# Minibinder design against an Actinomycetota N-acetyltransferase domain

The target was an N-acetyltransferase domain-containing protein from Actinomycetota, represented by a sequence that may cover only one domain.

Target sequence: MNPTVLIDRATEADLPAILALEETGFSASSRWVAASWSPELSGADHLVSAARAPDGVVLGVAAFQQIAEVADLNRVVVAASARGQGLGRALVAEGLAWAAERGAERMLLEVEWANEPALALYRGLGFVVISHRVNYYGTNRDALVMQRELVRGEAIA

Starting minibinder, 67 residues: MREEFFKELLKDPNFQRLVKLAIKQIEKAKKSGKATEEDIFILAKQYLRTIDKYIDYRLFVFEKENQ

A model of the two together, with the target as the first chain:
């Protein structure tokens, strides 16, 4: 019980740690690569939020982008050893606040329909399903598209 | 009709910007010399998912407006 995790903005210096998280969290066929993360880390309309242990170790990241009034949550990765501590919620809440402050009217995401922990997280943050894609990830592996409406200056708790 | 939706989508400046961003980022990764062909394919698929998600959102709005 030591919740001294810091949530802040990742930079390009964090890329090696982010790639290490990808290797532990995803298969080679679903893993993001350096070319995926670099635009997210350096782009003016992008945010990568990071959860850091007191010693500076990156425990998780989430990637966001915004084009005009629409923001996207593109990726969430949390170290297996750090799951179950609310880090995913904190990482996504940081992105929601970032997008709302920048004038986004909504955030979109996609998630596998059978991923109950992620669904519970997103519903708890106010996301609702707007589309269902049958067999998107393969046979019986449907995708859901969810949105969360935003109000400028809204406090995200 | 789906034809009216497609006409509206193609005129949408945000859709156009998203497609242009994807092309620009793929070209940048290719020119960097650090991305393999497989890396480029992975990146392209990621942008296609973002575009597809935006299309779903626009369809959701279109269907609500035509209730």
């Amino acid at each position: 019980m030591n919740p001294t995790v810091l949530i802040d903005r990742a930079t390009e210096a964090d890329l090696p740690a982010i790639l290490a998280l990808e290797e532990t969290g995803f298969s080679a066929s679903s893993r993001w690569v350096a070319a995926s993360w670099s635009p997210e880390l350096s782009g003016a309309d992008h945010l990568v939020s990071a959860a850091r242990a007191p010693d500076g170790v990156v425990l998780g990241v989430a990637a966001f982008q915004q084009i005009a009034e629409v923001a996207d949550l593109n990726r969430v990765v949390v170290a297996a050893s750090a799951r179950g501590q609310g880090l995913g919620r904190a990482l996504v809440a940081e992105g929601l606040a970032w997008a709302a402050e920048r004038g986004a009217e909504r955030m979109l995401l996609e998630v596998e329909w059978a991923n109950e922990p992620a669904l519970a997280l997103y519903r708890g943050l106010g996301f609702v399903v707007i589309s269902h894609r049958v067999n998107y990830y393969g046979t019986n592996r449907d995708a859901l598209v969810m949105q969360r409406e935003l109000v400028r200056g809204e406090a995200i708790a | 009709m789906r034809e009216e939706f497609f006409k509206e989508l193609l005129k949408d400046p945000n859709f156009q910007r998203l497609v242009k961003l994807a092309i620009k980022q793929i070209e940048k990764a290719k020119k960097s010399g650090k991305a393999t062909e497989e890396d480029i394919f992975i990146l392209a698929k990621q942008y296609l998912r973002t575009i597809d998600k935006y299309i779903d959102y626009r369809l959701f709005v279109f269907e609500k407006e035509n209730q």

The site spanned target strands carrying I67, V70, D72, L108, I130 and V145, a helix around S36 and E40, and loops bearing W32, V33 and Y136. The binder met it mainly with helix 3, assisted by helix 2. All structures and binding outcomes here came from computation, and none was measured.

Each design was compared with the reference, the best sequence up to that point. Substituted positions always belong to the binder, and their contact partners to the target.

## Design 1: K53Y

Binder K53, in helix 3, lay against target D72, L108, L109 and V145 and formed a salt bridge with D72. The predicted outcome of K53Y was a large decline in binding. The complex could not be modelled with confidence, so no new contacts could be read. A rigid aromatic ring may have been too bulky for a space that accommodated a flexible lysine.

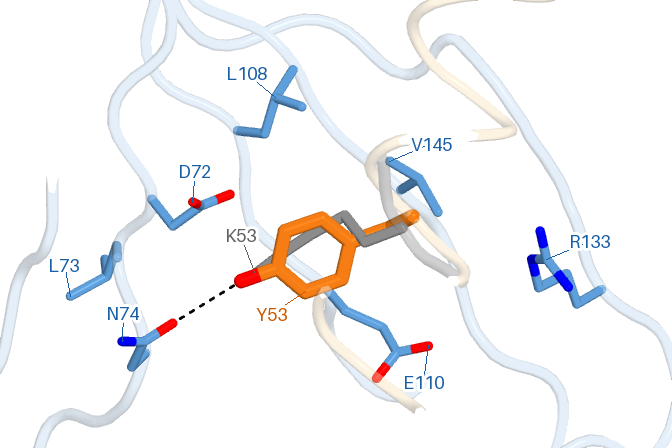
K53Y is shown near target D72, L108 and V145, with the old side chain gray, the new one orange and target residues blue. In every panel, a dashed line is a polar contact in that particular model; the text goes by what most predictions agree on, which may be fewer bonds.

## Design 2: K53N

K53N put a short amide in place of the same lysine, the salt-bridge partner of target D72. After this substitution, the binder likely bound as before. N53 gave up the lysine's contacts and hydrogen-bonded to target R133, while binder T50 settled against D72 and hydrogen-bonded to N74. The salt bridge thus seemed replaceable, suggesting that tyrosine's problem was size or shape.

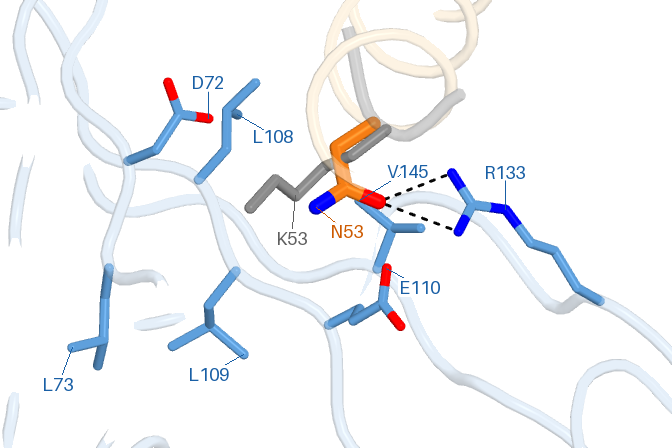
K53N is shown with target D72, L108, R133 and V145.

## Design 3: F60D

Binder F60, further along helix 3, rested on target I130. The F60D variant was thought to be less able to bind. D60 still reached I130, but a small charged group is a poor cover for a hydrocarbon side chain, which probably explained the loss.

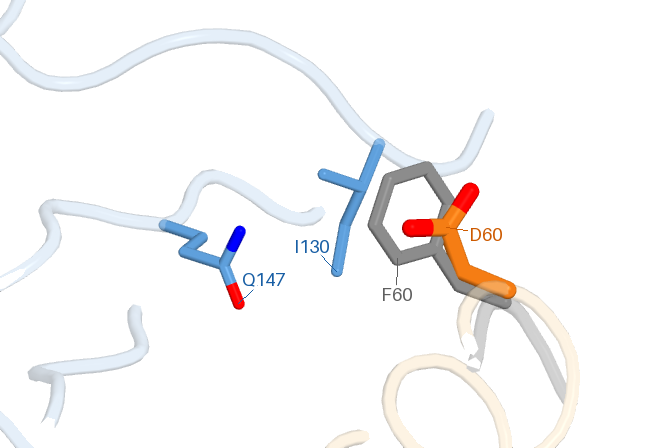
F60D is shown with target I130 and Q147.

## Design 4: D56Q+F60V

Binder D56 hydrogen-bonded to target S131, touched V145 and formed a salt bridge with R133, while F60 covered I130. Following D56Q+F60V, the binder was expected to bind about as tightly as the reference.

Q56 kept the S131 bond and lay against R133 and V145 without a salt bridge, and V60 stayed on I130. Binder D52 lost its hydrogen bonds and came near the like-charged target E110. Set beside F60D, this suggested that nonpolar character mattered more than an aromatic ring at position 60, although the paired substitutions could have offset each other.

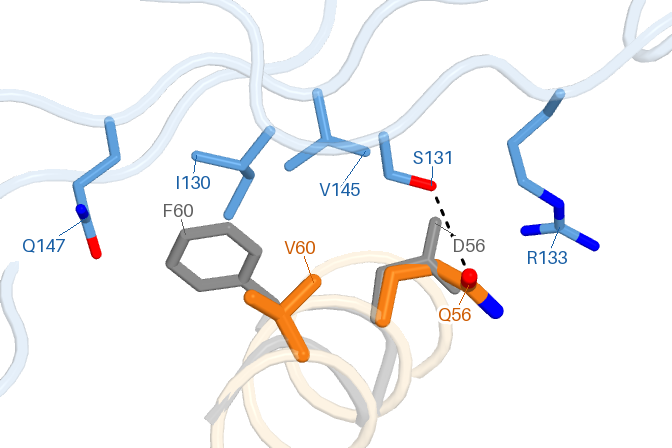
D56Q+F60V is shown with target I130, S131, R133 and V145.

## Design 5: D52Q

Binder D52, in helix 3, made a backbone hydrogen bond with target R133 and another hydrogen bond with Y136. The modelled outcome of D52Q was essentially no change in binding. Q52 simply leaned on R133, so those bonds apparently contributed little net benefit.

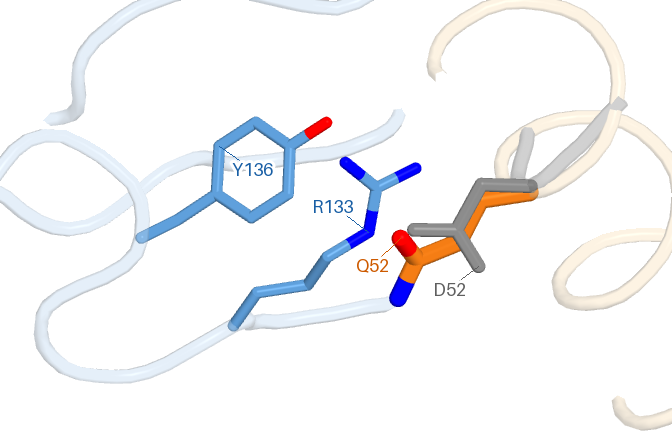
D52Q is shown with target R133 and Y136.

## Design 6: L18F+Y57R

Binder L18, in helix 2, touched target I67. Y57, in helix 3, lay across R106, L108 and I130 and hydrogen-bonded to R106. After L18F+Y57R, the binder likely bound far more loosely.

No reliable binding arrangement emerged. Arginine would bring positive charge beside target R106 and remove a ring from a nonpolar patch, while phenylalanine might crowd I67. Neither substitution was tested alone, so either could have been responsible.

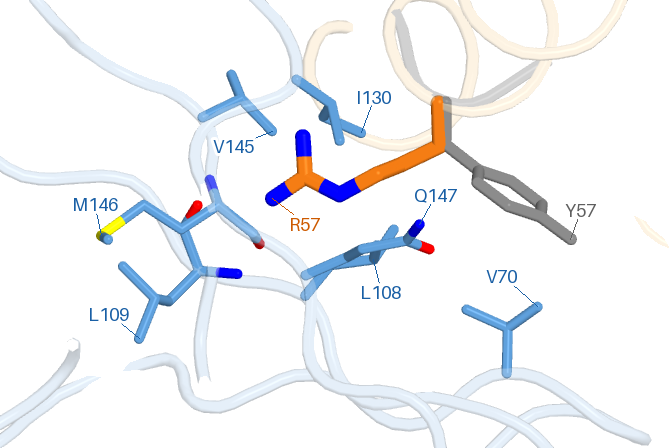
Y57R, with the variant laid onto the earlier design's pose, is shown near target L108, I130 and V145.

## Design 7: D52T

D52T revisited the aspartate that hydrogen-bonded to target R133 and Y136. This variant was thought to be about as able to bind as the reference. Like glutamine, threonine only rested against R133, reinforcing the inference that position 52 needed no negative charge.

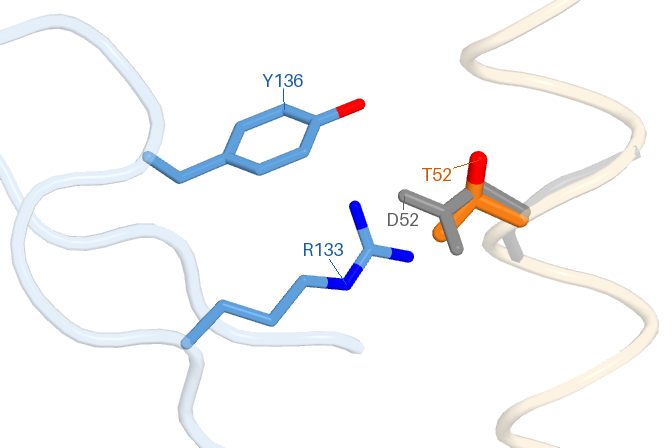
D52T is shown with target R133 and Y136.

## Design 8: R49W+Y54F

In helix 3, binder R49 contacted target E110 and Y136, and Y54 contacted V70. Following R49W+Y54F, the binder was predicted to bind less tightly.

W49 lay against Y136 and Y137, and binder D52 also settled on Y136, but F54 only grazed V70 and L108. The looser fit at position 54 might have outweighed the aromatic contacts at 49, though the two effects could not be separated.

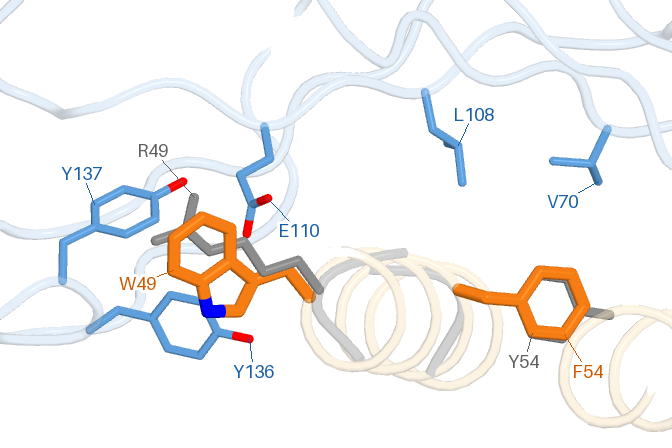
R49W+Y54F is shown with target V70, E110, Y136 and Y137.

## Design 9: N14V+R49H

Binder N14, in helix 2, touched target I67 and hydrogen-bonded to E69, while R49 lay against E110 and Y136. The computed outcome of N14V+R49H was an improvement in binding, and this design became the reference.

V14 kept the I67 contact without the E69 bond. H49 hydrogen-bonded to E110 and met both Y136 and Y137. Valine plausibly suited the nonpolar isoleucine, and histidine offered a polar ring to the tyrosine loop, but the gain could be credited only to the pair.

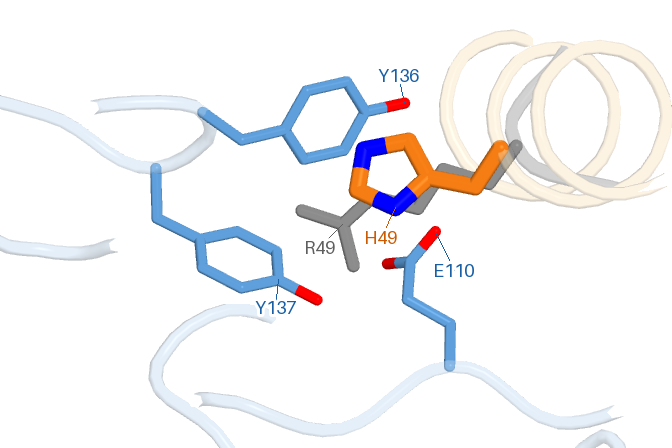
R49H is shown with target E110, Y136 and Y137.

## Design 10: I42A

Binder I42, early in helix 3, touched target V33. After I42A, the binder likely bound much as before. Alanine made no persistent contact with the target, suggesting that this peripheral contact carried little weight.

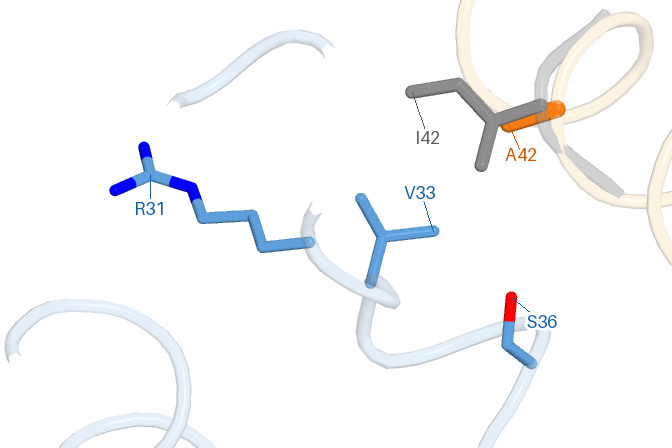
I42A is shown with target R31, V33 and S36.

## Design 11: T50R

Binder T50, in helix 3, only brushed target Q65, D72 and N74. The T50R variant was thought to be better able to bind, and it became the reference, retaining V14 and H49.

R50 formed a salt bridge with E40, hydrogen-bonded to Q65 and lay along N74. Its length and charge apparently engaged a polar, acidic region that threonine had scarcely reached. The predicted gain came despite the loss of the hydrogen bond from H49 to E110 and of some packing, by binder Q46 on S36 and K53 on D72.

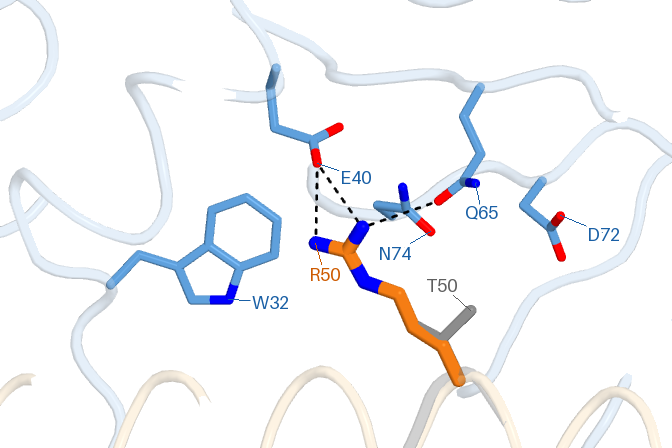
T50R is shown with target E40, Q65, D72 and N74.

## Design 12: L18E

Binder L18 rested on target I67. Following L18E, the binder was expected to bind about as tightly as the reference. E18 kept that contact and hydrogen-bonded to Q65, and binder K53 regained its packing on D72. However, E18 also sat near the negative charge of D72, so attraction and repulsion may have cancelled.

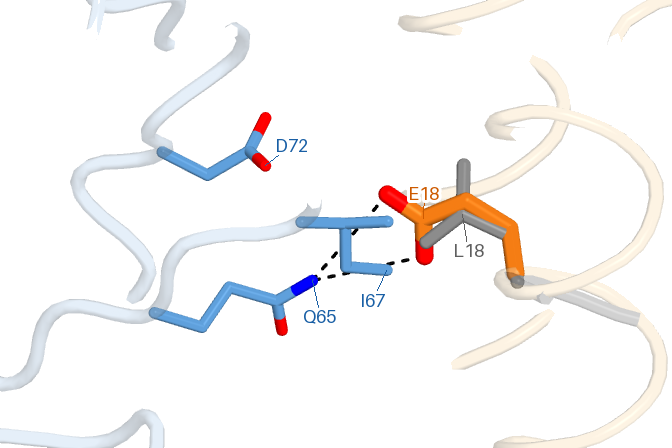
L18E is shown with target Q65, I67 and D72.

## Design 13: D56N

D56N removed the charge from the aspartate that contacted target S131, R133 and V145. The predicted outcome was no appreciable change in binding.

N56 kept the S131 hydrogen bond and touched R133 without a salt bridge. Binder H49 traded its Y137 contact for a hydrogen bond to Y136, and D52 approached the like-charged E110. As with glutamine, a neutral hydrogen-bonding group seemed sufficient at position 56.

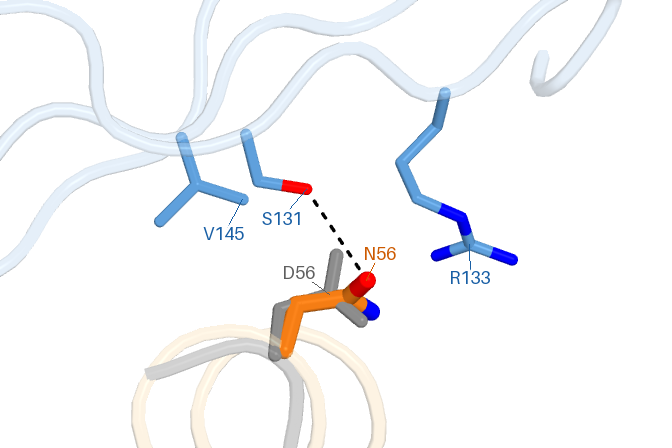
D56N is shown with target S131, R133 and V145.

## Design 14: Q46Y+R50Q

Binder Q46, in helix 3, lay against target W32 and hydrogen-bonded to S36, while R50 engaged E40, Q65 and N74. After Q46Y+R50Q, the binder likely bound far more loosely.

Y46 touched W32 and N74 and hydrogen-bonded to E40 and N74, and Q50 bonded to Q65 and N74. Despite these new bonds, the S36 bond and the E40 salt bridge were gone, and either loss may have contributed.

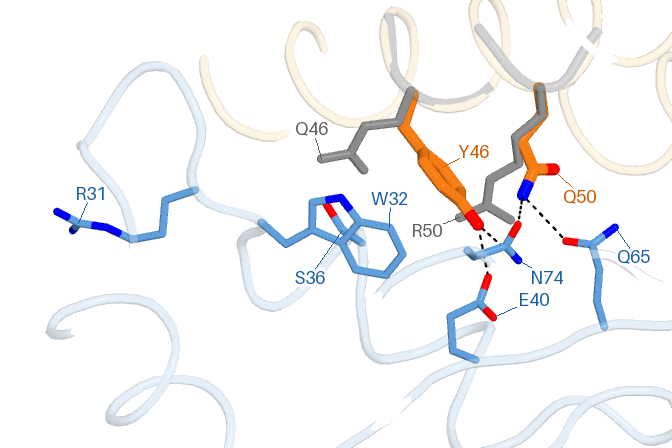
Q46Y+R50Q is shown with target W32, S36, E40, Q65 and N74.

## Design 15: Q46Y+F60M

This design replaced binder Q46, the partner of target W32 and S36, together with F60, which covered I130. The Q46Y+F60M variant was thought to be much less able to bind.

M60 stayed on I130, and Y46 again bonded to E40 and N74. Binder R50 switched its salt bridge from E40 to D72, and H49 regained its E110 bond. Tyrosine may have displaced the arginine from its preferred partner. Q46Y was the common suspect in both large declines involving this position, though it was never tested alone.

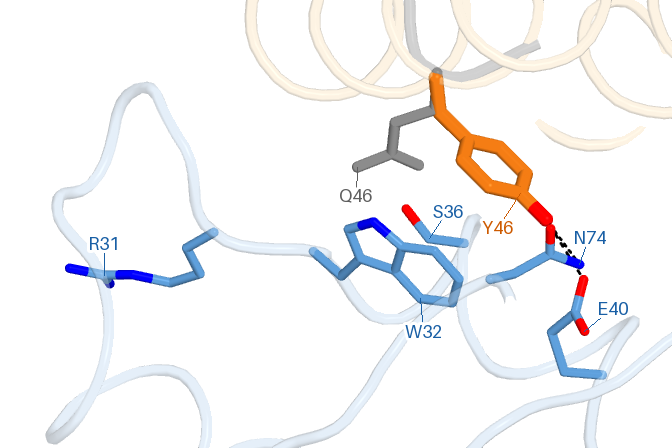
Q46Y is shown with target W32, S36, E40 and N74.

## Design 16: H49W+D56E

Binder H49 lay against target Y136 and Y137, and D56 engaged S131, R133 and V145. Following H49W+D56E, the binder was predicted to bind about as tightly as the reference.

W49 met the same tyrosines, and E56 kept the S131 hydrogen bond but made no salt bridge with R133. Tryptophan appeared tolerable here, which pointed tentatively to Y54F in design 8, although the surrounding sequence differed.

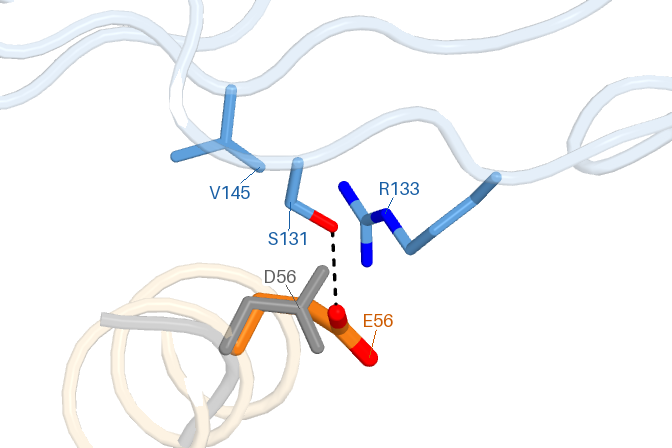
D56E is shown with target S131, R133 and V145.

## Final sequence and target preferences

The best overall was design 11, carrying N14V+R49H+T50R. It was predicted to bind far better than the starting binder, with a confidently modelled interface.

Final sequence: MREEFFKELLKDPVFQRLVKLAIKQIEKAKKSGKATEEDIFILAKQYLHRIDKYIDYRLFVFEKENQ

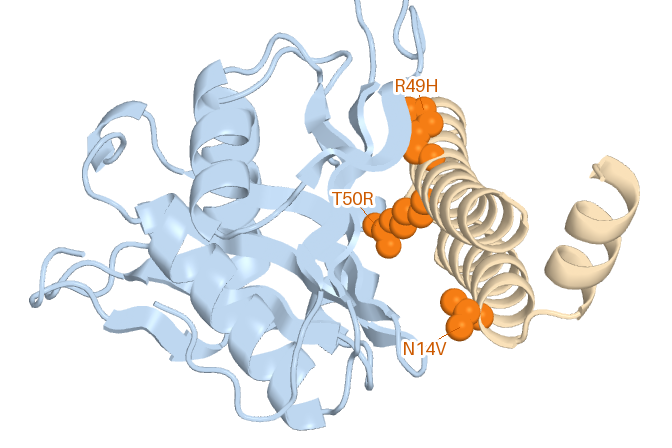
The final complex is shown with the target pale blue, the binder pale orange and side chains that differ from the start as orange spheres.

The predictions favored an interface carried by binder helix 3. The clearest preference was arginine at position 50, reaching target E40 and Q65, with glutamine retained at 46 beside W32 and S36. Valine at 14 against I67 and histidine at 49 against Y136 and Y137 were favored as a pair. Position 60 appeared to need a nonpolar side chain over I130. Keeping Y54 on V70 and Y57 across R106, L108 and I130 looked prudent, although each was changed only alongside another residue.

Elsewhere the models allowed more freedom. Position 53 accepted lysine or asparagine, and 56 accepted acids or amides that hydrogen-bonded to S131. Position 52 took glutamine or threonine, 42 took alanine, and 18 took glutamate.

The predictions argued against tyrosine at 53, aspartate at 60, the combinations L18F+Y57R and R49W+Y54F, and probably tyrosine at 46, where new hydrogen bonds accompanied much weaker modelled binding.